# Mutating a minibinder against a Deinococcus GNAT superfamily N-acetyltransferase

Target sequence: MAADDAERPVYAEWVEGAINRGFYLGFLALDGEKVIAGAGLTLLEWGPTRGDSQPWRGRIVNVWTHPDYRRQGLARELVGRCTDVARERGITRLSVGTTAEARSLYGSLGFTASPAEMTIILR

Starting binder: QKFSDNGYILEPGSIITPKGVYLTISLTTPKYEPKTEEEKKEFKKLKKKFLKLMKEFLELIFKNNQ

Folding the sequences together gives this model.
Amino acid sequence: MAADDAERPVYAEWVEGAINRGFYLGFLALDGEKVIAGAGLTLLEWGPTRGDSQPWRGRIVNVWTHPDYRRQGLARELVGRCTDVARERGITRLSVGTTAEARSLYGSLGFTASPAEMTIILR
Amino acid sequence: QKFSDNGYILEPGSIITPKGVYLTISLTTPKYEPKTEEEKKEFKKLKKKFLKLMKEFLELIFKNNQ
Repeated sequence: MAADDAERPVYAEWVEGAINRGFYLGFLALDGEKVIAGAGLTLLEWGPTRGDSQPWRGRIVNVWTHPDYRRQGLARELVGRCTDVARERGITRLSVGTTAEARSLYGSLGFTASPAEMTIILR
Repeated sequence: QKFSDNGYILEPGSIITPKGVYLTISLTTPKYEPKTEEEKKEFKKLKKKFLKLMKEFLELIFKNNQ
């Protein structure tokens, strides 16, 4: 069994749990009964910061469009709906991981790269 | 397209493109708690449907690993 196969049930179970706890909001697009695209919004309790008394931030995850349905703006629309829900909830900061190919998509929605953040992978 | 009164959970919607009309389904935190037993039953049914579709979506992501 490949490592990806072993990890599949763990991630799907985590997402279901996060949905049940209210910390994962999901958006799906269908063609008939077929799921062809989706986007998710995870909610992170960050705590209040200077100038922003509400404690939540969001991260957009699992942005995917079935290959046969690409280049129709589906991902852009679904991510836009994630930002709309976040705004409605008073969230002012969202992040997303991106590929080189997706940068223009997120830029068109107002995302900008931030040089103020540093990251480290701890092993 | 948002429904501010009872709007949450499995909102029917669509994305219209030159190539087709694609229905959308979303599960977000409810703005209103279901109050009656009928509302609670309907919420549970809709959530179960969404979770099934979400599992199918995640399977597609894993299989296509893009």

All structures and binding outcomes here come from computation, and none has been measured.

## Round 1: T29I

Q: Does T29I help or harm predicted binding?

A: Neither, really, so the starting design remains the running best. The binder's loop residue T29 hydrogen-bonds to target R89. Isoleucine gives up that bond but lies against target R89 and G22, perhaps an even trade.

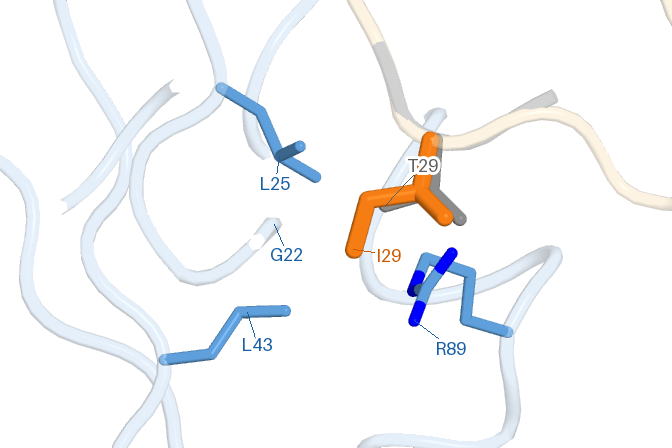
T29I near target G22 and R89, with the old side chain gray, the new one orange and target residues blue, as in all close-ups. Dashes in these pictures mark polar contacts in a single prediction; the description keeps to bonds found in a majority of the models.

## Round 2: I25R+F57L

Q: After I25R+F57L, does predicted binding go down?

A: Yes, steeply, and the pair is discarded. Binder I25, in a loop, pairs its backbone with target L28 and touches L28 and L30; arginine holds no lasting contact. On the binder's helix, leucine loses F57's reach to target A37 and N62, and the whole binder shifts. Both mutations plausibly weaken hydrophobic packing.

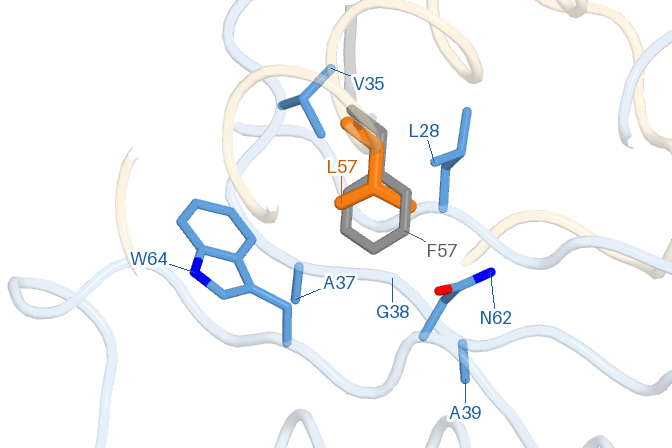
F57L among target L28, V35, A37, G38, N62 and W64.

## Round 3: L23P

Q: How does L23P compare with the running best in predicted affinity?

A: It outperforms it and becomes the running best. Proline keeps this binder loop position's backbone hydrogen bond with target L30. Binder F50 gains target I19, while binder I25, L27 and T28 each lose contact. The contacts do not explain the gain, though proline may stiffen the loop in a useful shape.

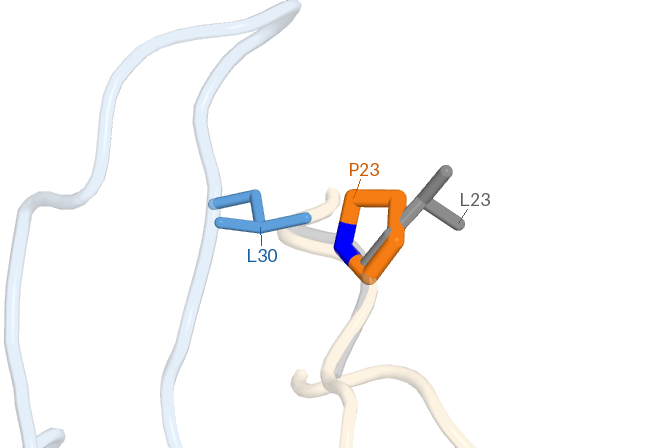
L23P beside target L30.

## Round 4: T17Y

Q: Is T17Y predicted to help or harm binding?

A: It harms it badly and is dropped. Binder T17, on a strand, hydrogen-bonds to target Q72. Tyrosine touches target Q72, G73 and L74, but bonds to the G73 backbone instead. Despite that wider reach, the site seems to prefer a small polar partner for Q72.

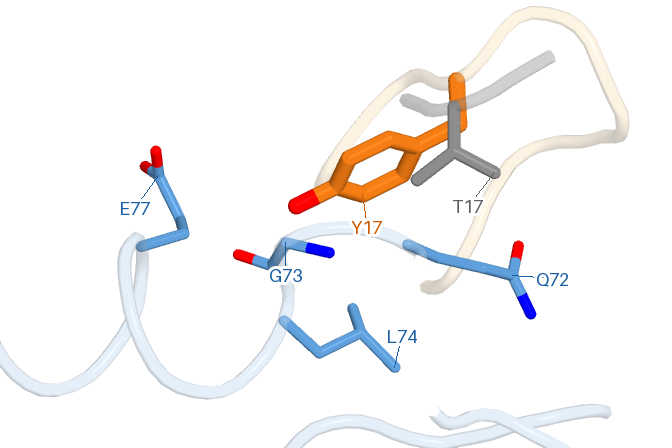
T17Y near target Q72, G73 and L74.

## Round 5: F62W

Q: Does modelled binding fall after F62W?

A: No, it stays level, and the running best is unchanged. Binder F62, late in the helix, only grazes target D4 and R8. Tryptophan spreads over target A3, D4, E7 and R8, while binder S14 and T28 lose contacts. Covering this mostly charged patch apparently brings no net benefit.

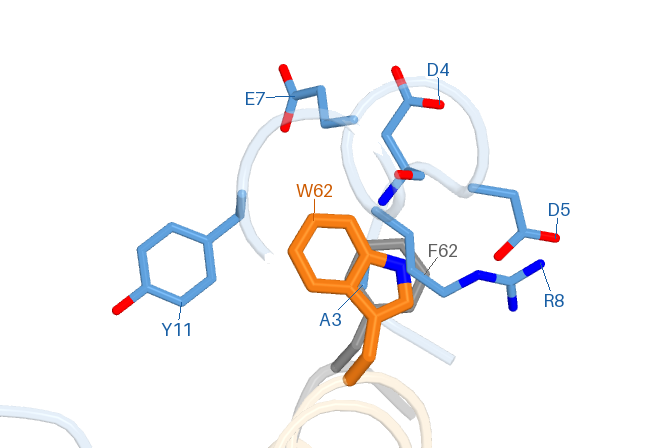
F62W by target A3, D4, E7 and R8.

## Round 6: L51Y+F57W

Q: How does the expected affinity of L51Y+F57W compare with the running best?

A: It falls short and is set aside. At binder helix position 51, tyrosine keeps target E16 and I19 and adds a hydrogen bond to N20. Tryptophan keeps F57's partners and adds target A39. However, binder S14 loses its backbone bond to target R81. The larger rings may fit awkwardly, but neither can be singled out.

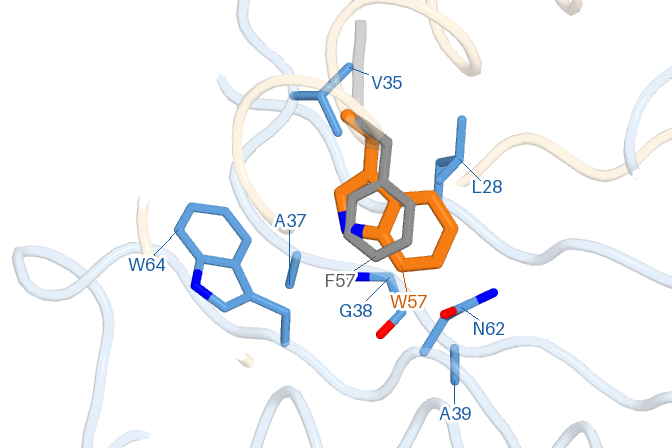
F57W among target L28, V35, A37, A39 and W64.

## Round 7: L27P+K47F

Q: Does L27P+K47F help or harm computed binding?

A: It does heavy harm and is not kept. Binder loop residue L27 brushes target I19, L25 and G26; proline brushes only I19. Phenylalanine trades the hydrogen bond from binder K47 to target N20 for contact with I19 and N20. Binder T28 also loses target F27 and V85, so proline may distort the loop, though either mutation could be responsible.

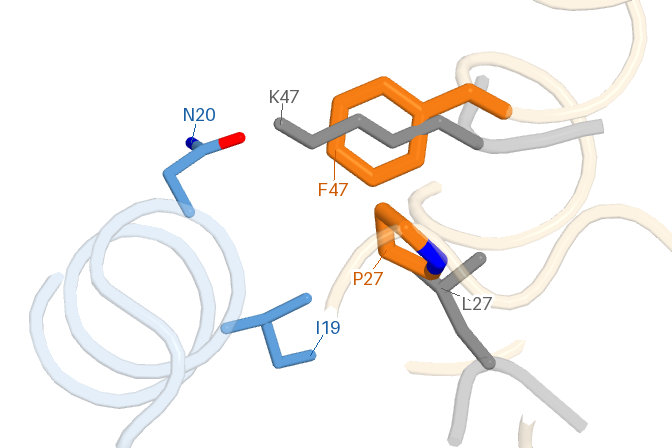
K47F and L27P near target I19 and N20.

## Round 8: F62L

Q: With F62L, is binding expected to weaken?

A: No, it holds steady, and the running best stands. Leucine rests against target R8, which binder F62 only skims. Together with F62W, this suggests that side-chain size matters little here.

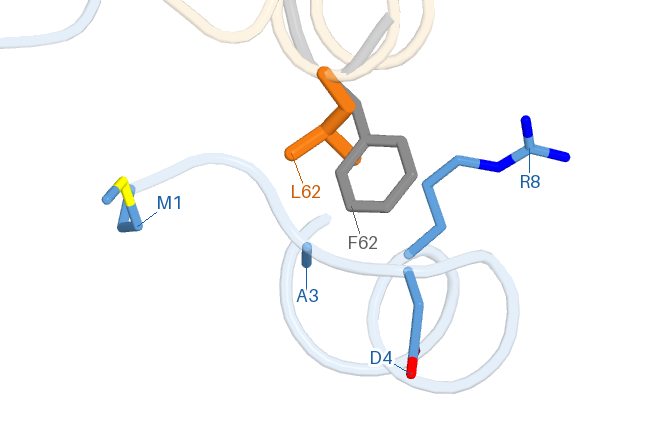
F62L near target D4 and R8.

## Round 9: L10D+F57A

Q: Where does L10D+F57A stand against the running best in predicted affinity?

A: It falls behind and is discarded. Binder strand position 10 is marginal either way, grazing target E77 and R81 as leucine and F27 as aspartate. Alanine retains only faint contact with target L28 and V35 out of F57's broad footprint. The emptied space is the likelier cause, though it is not tested alone.

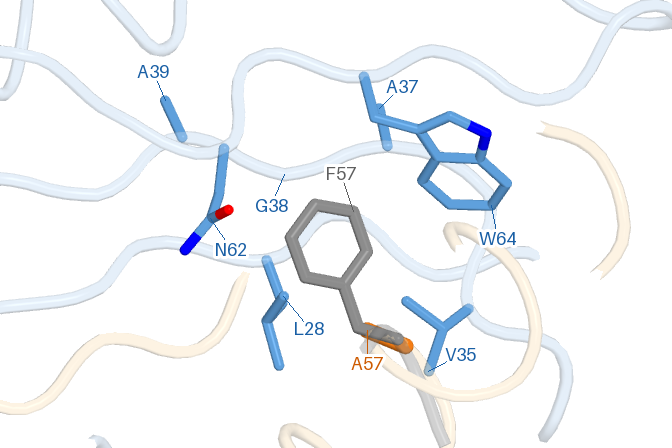
F57A facing target L28, V35, N62 and W64.

## Round 10: L51Q

Q: Does L51Q improve or impair predicted binding?

A: Neither, so it is not carried forward. Like binder L51, glutamine lies against target E16 and I19, and it adds hydrogen bonds to the E16 backbone and to N20. Binder K47 loses its own bond to N20, which may offset the gain. This partly polar site seems to accept either chemistry.

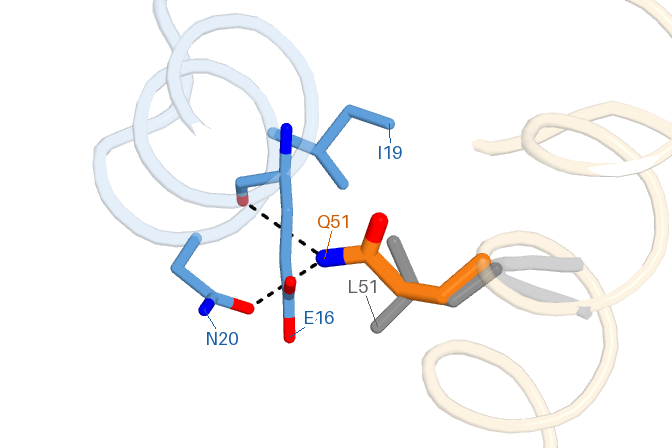
L51Q beside target E16, I19 and N20.

## Round 11: F57D+N64L

Q: Does F57D+N64L lower computed binding?

A: Yes, sharply, and the pair is dropped. Of binder F57's partners, aspartate keeps only target V35 and W64. Near the end of the binder's helix, leucine swaps N64's slight touch on target W64 for P67. A charge on a largely nonpolar surface is probably costly, although N64L may contribute.

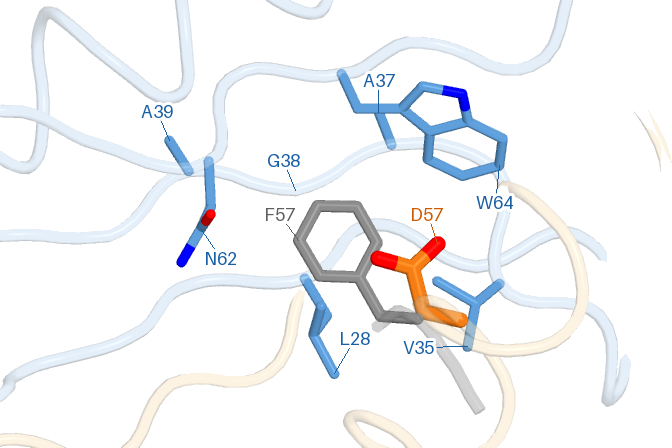
F57D near target L28, V35 and W64.

## Round 12: L53E+E56F

Q: How does L53E+E56F measure up to the running best in modelled affinity?

A: It comes out weaker and is left behind. On the binder's helix, L53 covers target L30 and V35, whereas glutamate reaches only V35. Binder E56 grazes target E33 and V35, and phenylalanine finds no stable partner. The pair seems to put charge where hydrophobic contact is useful, and a ring where it goes unused.

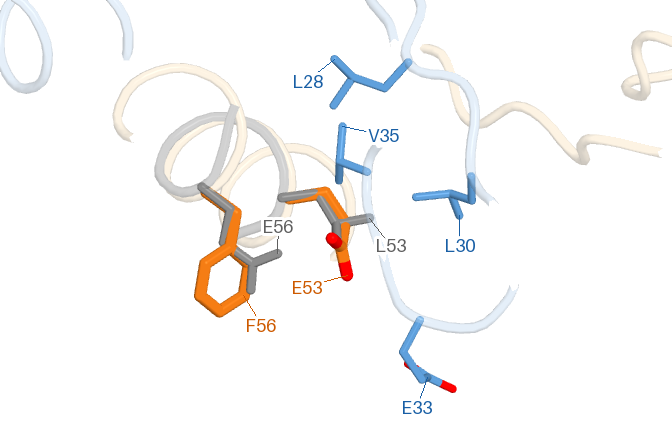
L53E and E56F near target L30, E33 and V35.

## Round 13: Y8K+N64S

Q: Does Y8K+N64S help or harm expected binding?

A: It helps, and the design, still carrying L23P, becomes the running best. Binder strand position 8 has no lasting target contact before or after. Serine sits against target W64 and hydrogen-bonds to it, where binder N64 hardly reaches. Binder S26 also gains a bond to the target G26 backbone, and binder M54 gains target I19. Serine offers the more direct explanation, but an indirect effect of Y8K cannot be excluded.

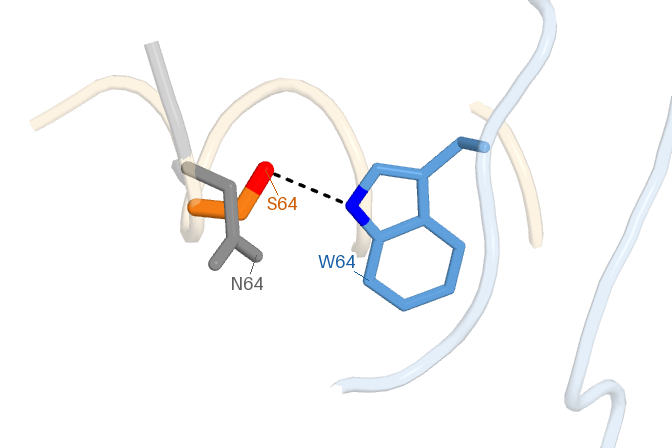
N64S beside target W64.

## Round 14: F62E

Q: After F62E, does predicted binding drop?

A: No, it stays about even, and the running best is retained. Binder F62 now rests on target A3 and R8. Glutamate makes no stable contact, and binder E59 loses its salt bridge to R8. Both interactions appear dispensable, consistent with the earlier tolerance at position 62.

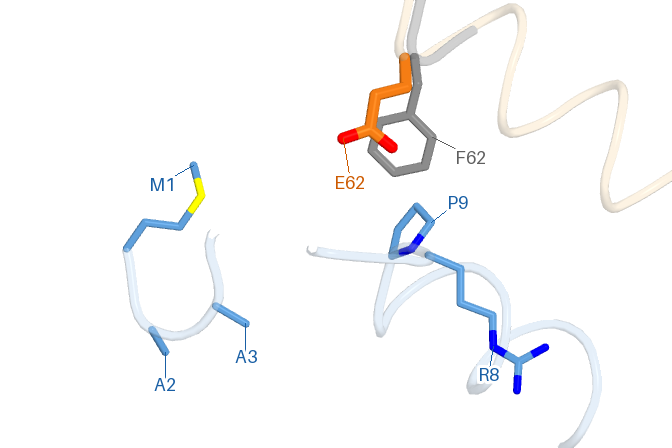
F62E near target A3 and R8.

## Round 15: I15D+L58V

Q: How does I15D+L58V fare against the running best in computed affinity?

A: It falls far short and is discarded. Binder strand residue I15 nestles against target L74, E77 and L78; aspartate abandons them for a salt bridge with R81. On the helix, valine keeps L58's contacts with target Y11 and A12 but misses V15. Binder G13 and T17 also lose their bonds to target R81 and Q72. The salt bridge apparently cannot repay these combined losses.

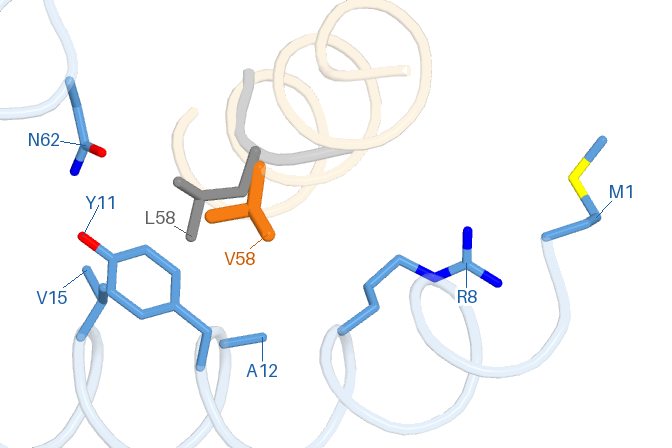
L58V near target Y11, A12 and V15.

## Round 16: P12I+I61N

Q: Is P12I+I61N good or bad for predicted binding?

A: Very bad, and it is not kept. Binder loop position 12 stays clear of the target either way. Helix residue I61 lies against target N62 and W64; asparagine keeps W64 and hydrogen-bonds to N62. Binder G13 loses its bond to target R81, and binder Y22 trades target L30 and L74 for Q72. Lost loop rigidity, lost hydrophobic bulk or both could be the cause.

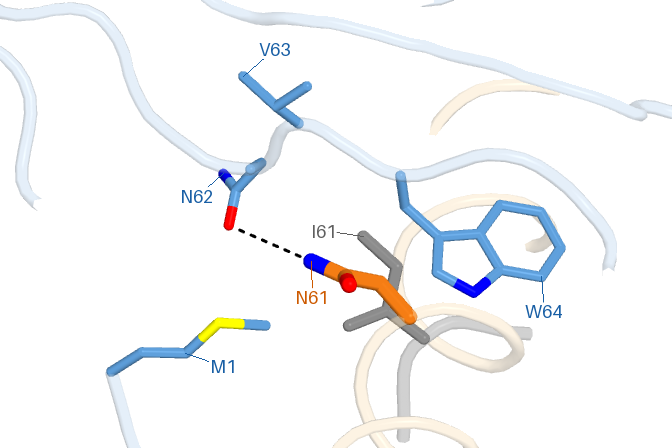
I61N beside target N62 and W64.

## Round 17: F50N

Q: Does modelled binding go down with F50N?

A: No, it stays level, leaving the running best in place. Binder helix residue F50 touches target I19, G26 and L28, and asparagine holds none of them. New bonds from binder Y22 to target Q72 and binder L27 to target G26 may compensate, although binder S26 loses its bond to G26.

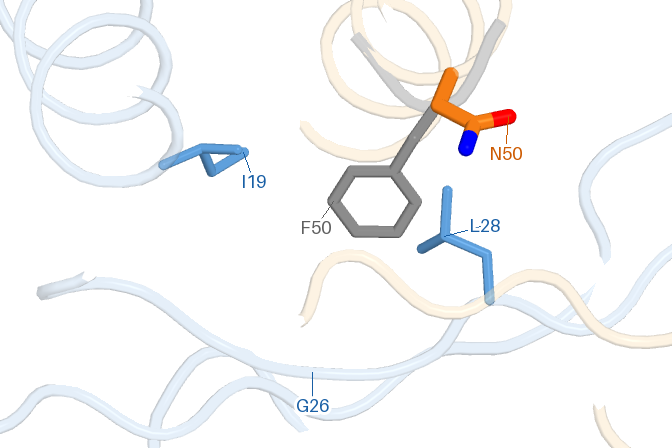
F50N near target I19, G26 and L28.

## Round 18: I25L

Q: How does I25L compare with the running best in expected affinity?

A: It falls short and is dropped. Leucine preserves binder I25's backbone pairing with target L28 but loses the packing against it. Binder G13, Y22 and S26 also lose contacts. Isoleucine's branching close to the backbone may support an extended shape, which also fits the decline with I25R+F57L.

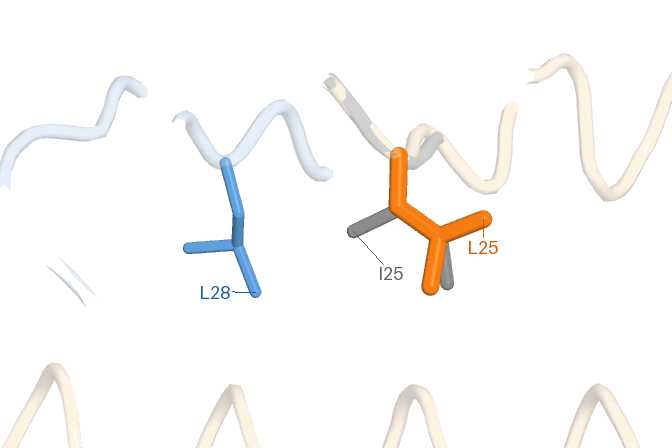
I25L beside target L28.

## Round 19: T29I

Q: In the current design, does T29I help or harm predicted binding?

A: Neither, and the running best stands. Binder T29 now only skims target R89, and isoleucine has no lasting partner. As in round 1, the position appears to matter little.

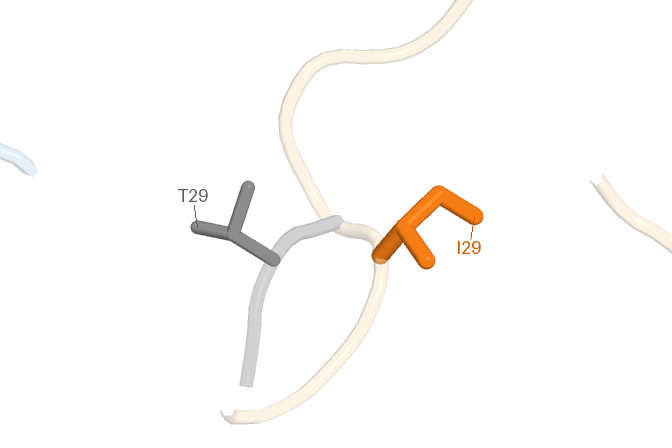
T29I, with no target residue close enough to be drawn.

## The final design

The overall best comes from round 13 and carries Y8K+L23P+N64S. It is predicted to bind far better than the start, with a confidently modelled interface.

Final binder: QKFSDNGKILEPGSIITPKGVYPTISLTTPKYEPKTEEEKKEFKKLKKKFLKLMKEFLELIFKSNQ

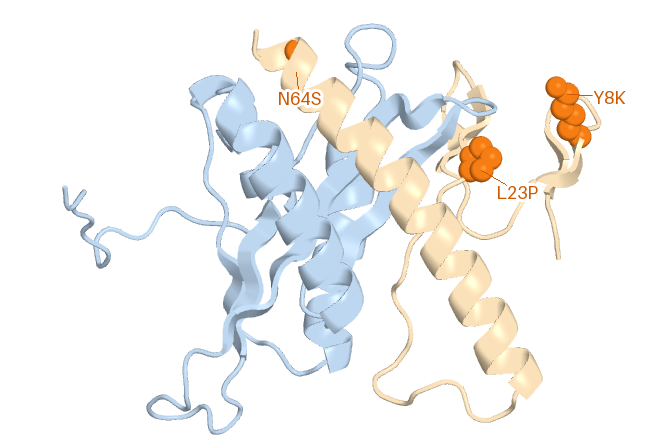
The final complex, with the target pale blue, the binder pale orange and side chains that differ from the start as orange spheres.

## What this target wants from a binder

The predictions favor an extended binder segment whose backbone pairs with target L28 and L30, with proline at binder position 23 and isoleucine at 25. Nearby, they favor a small polar T17 for target Q72 and a hydrophobic I15 against target L74 and L78.

On the binder's helix, they favor a nonpolar face: F57 among target L28, V35, A37 and W64, flanked by L53, L58 and I61. Serine at 64, bonded to target W64, accompanies a predicted gain. The evidence for these helix positions and for I15 comes from paired mutations, so their individual importance is inferred. Binder positions 29, 50, 51 and 62 tolerate the single mutations tried.

The predictions argue against putting charges on the hydrophobic core of the interface, resizing F57, adding bulk at 17 or reshaping I25. An added hydrogen bond, salt bridge or larger footprint does not by itself make a design better.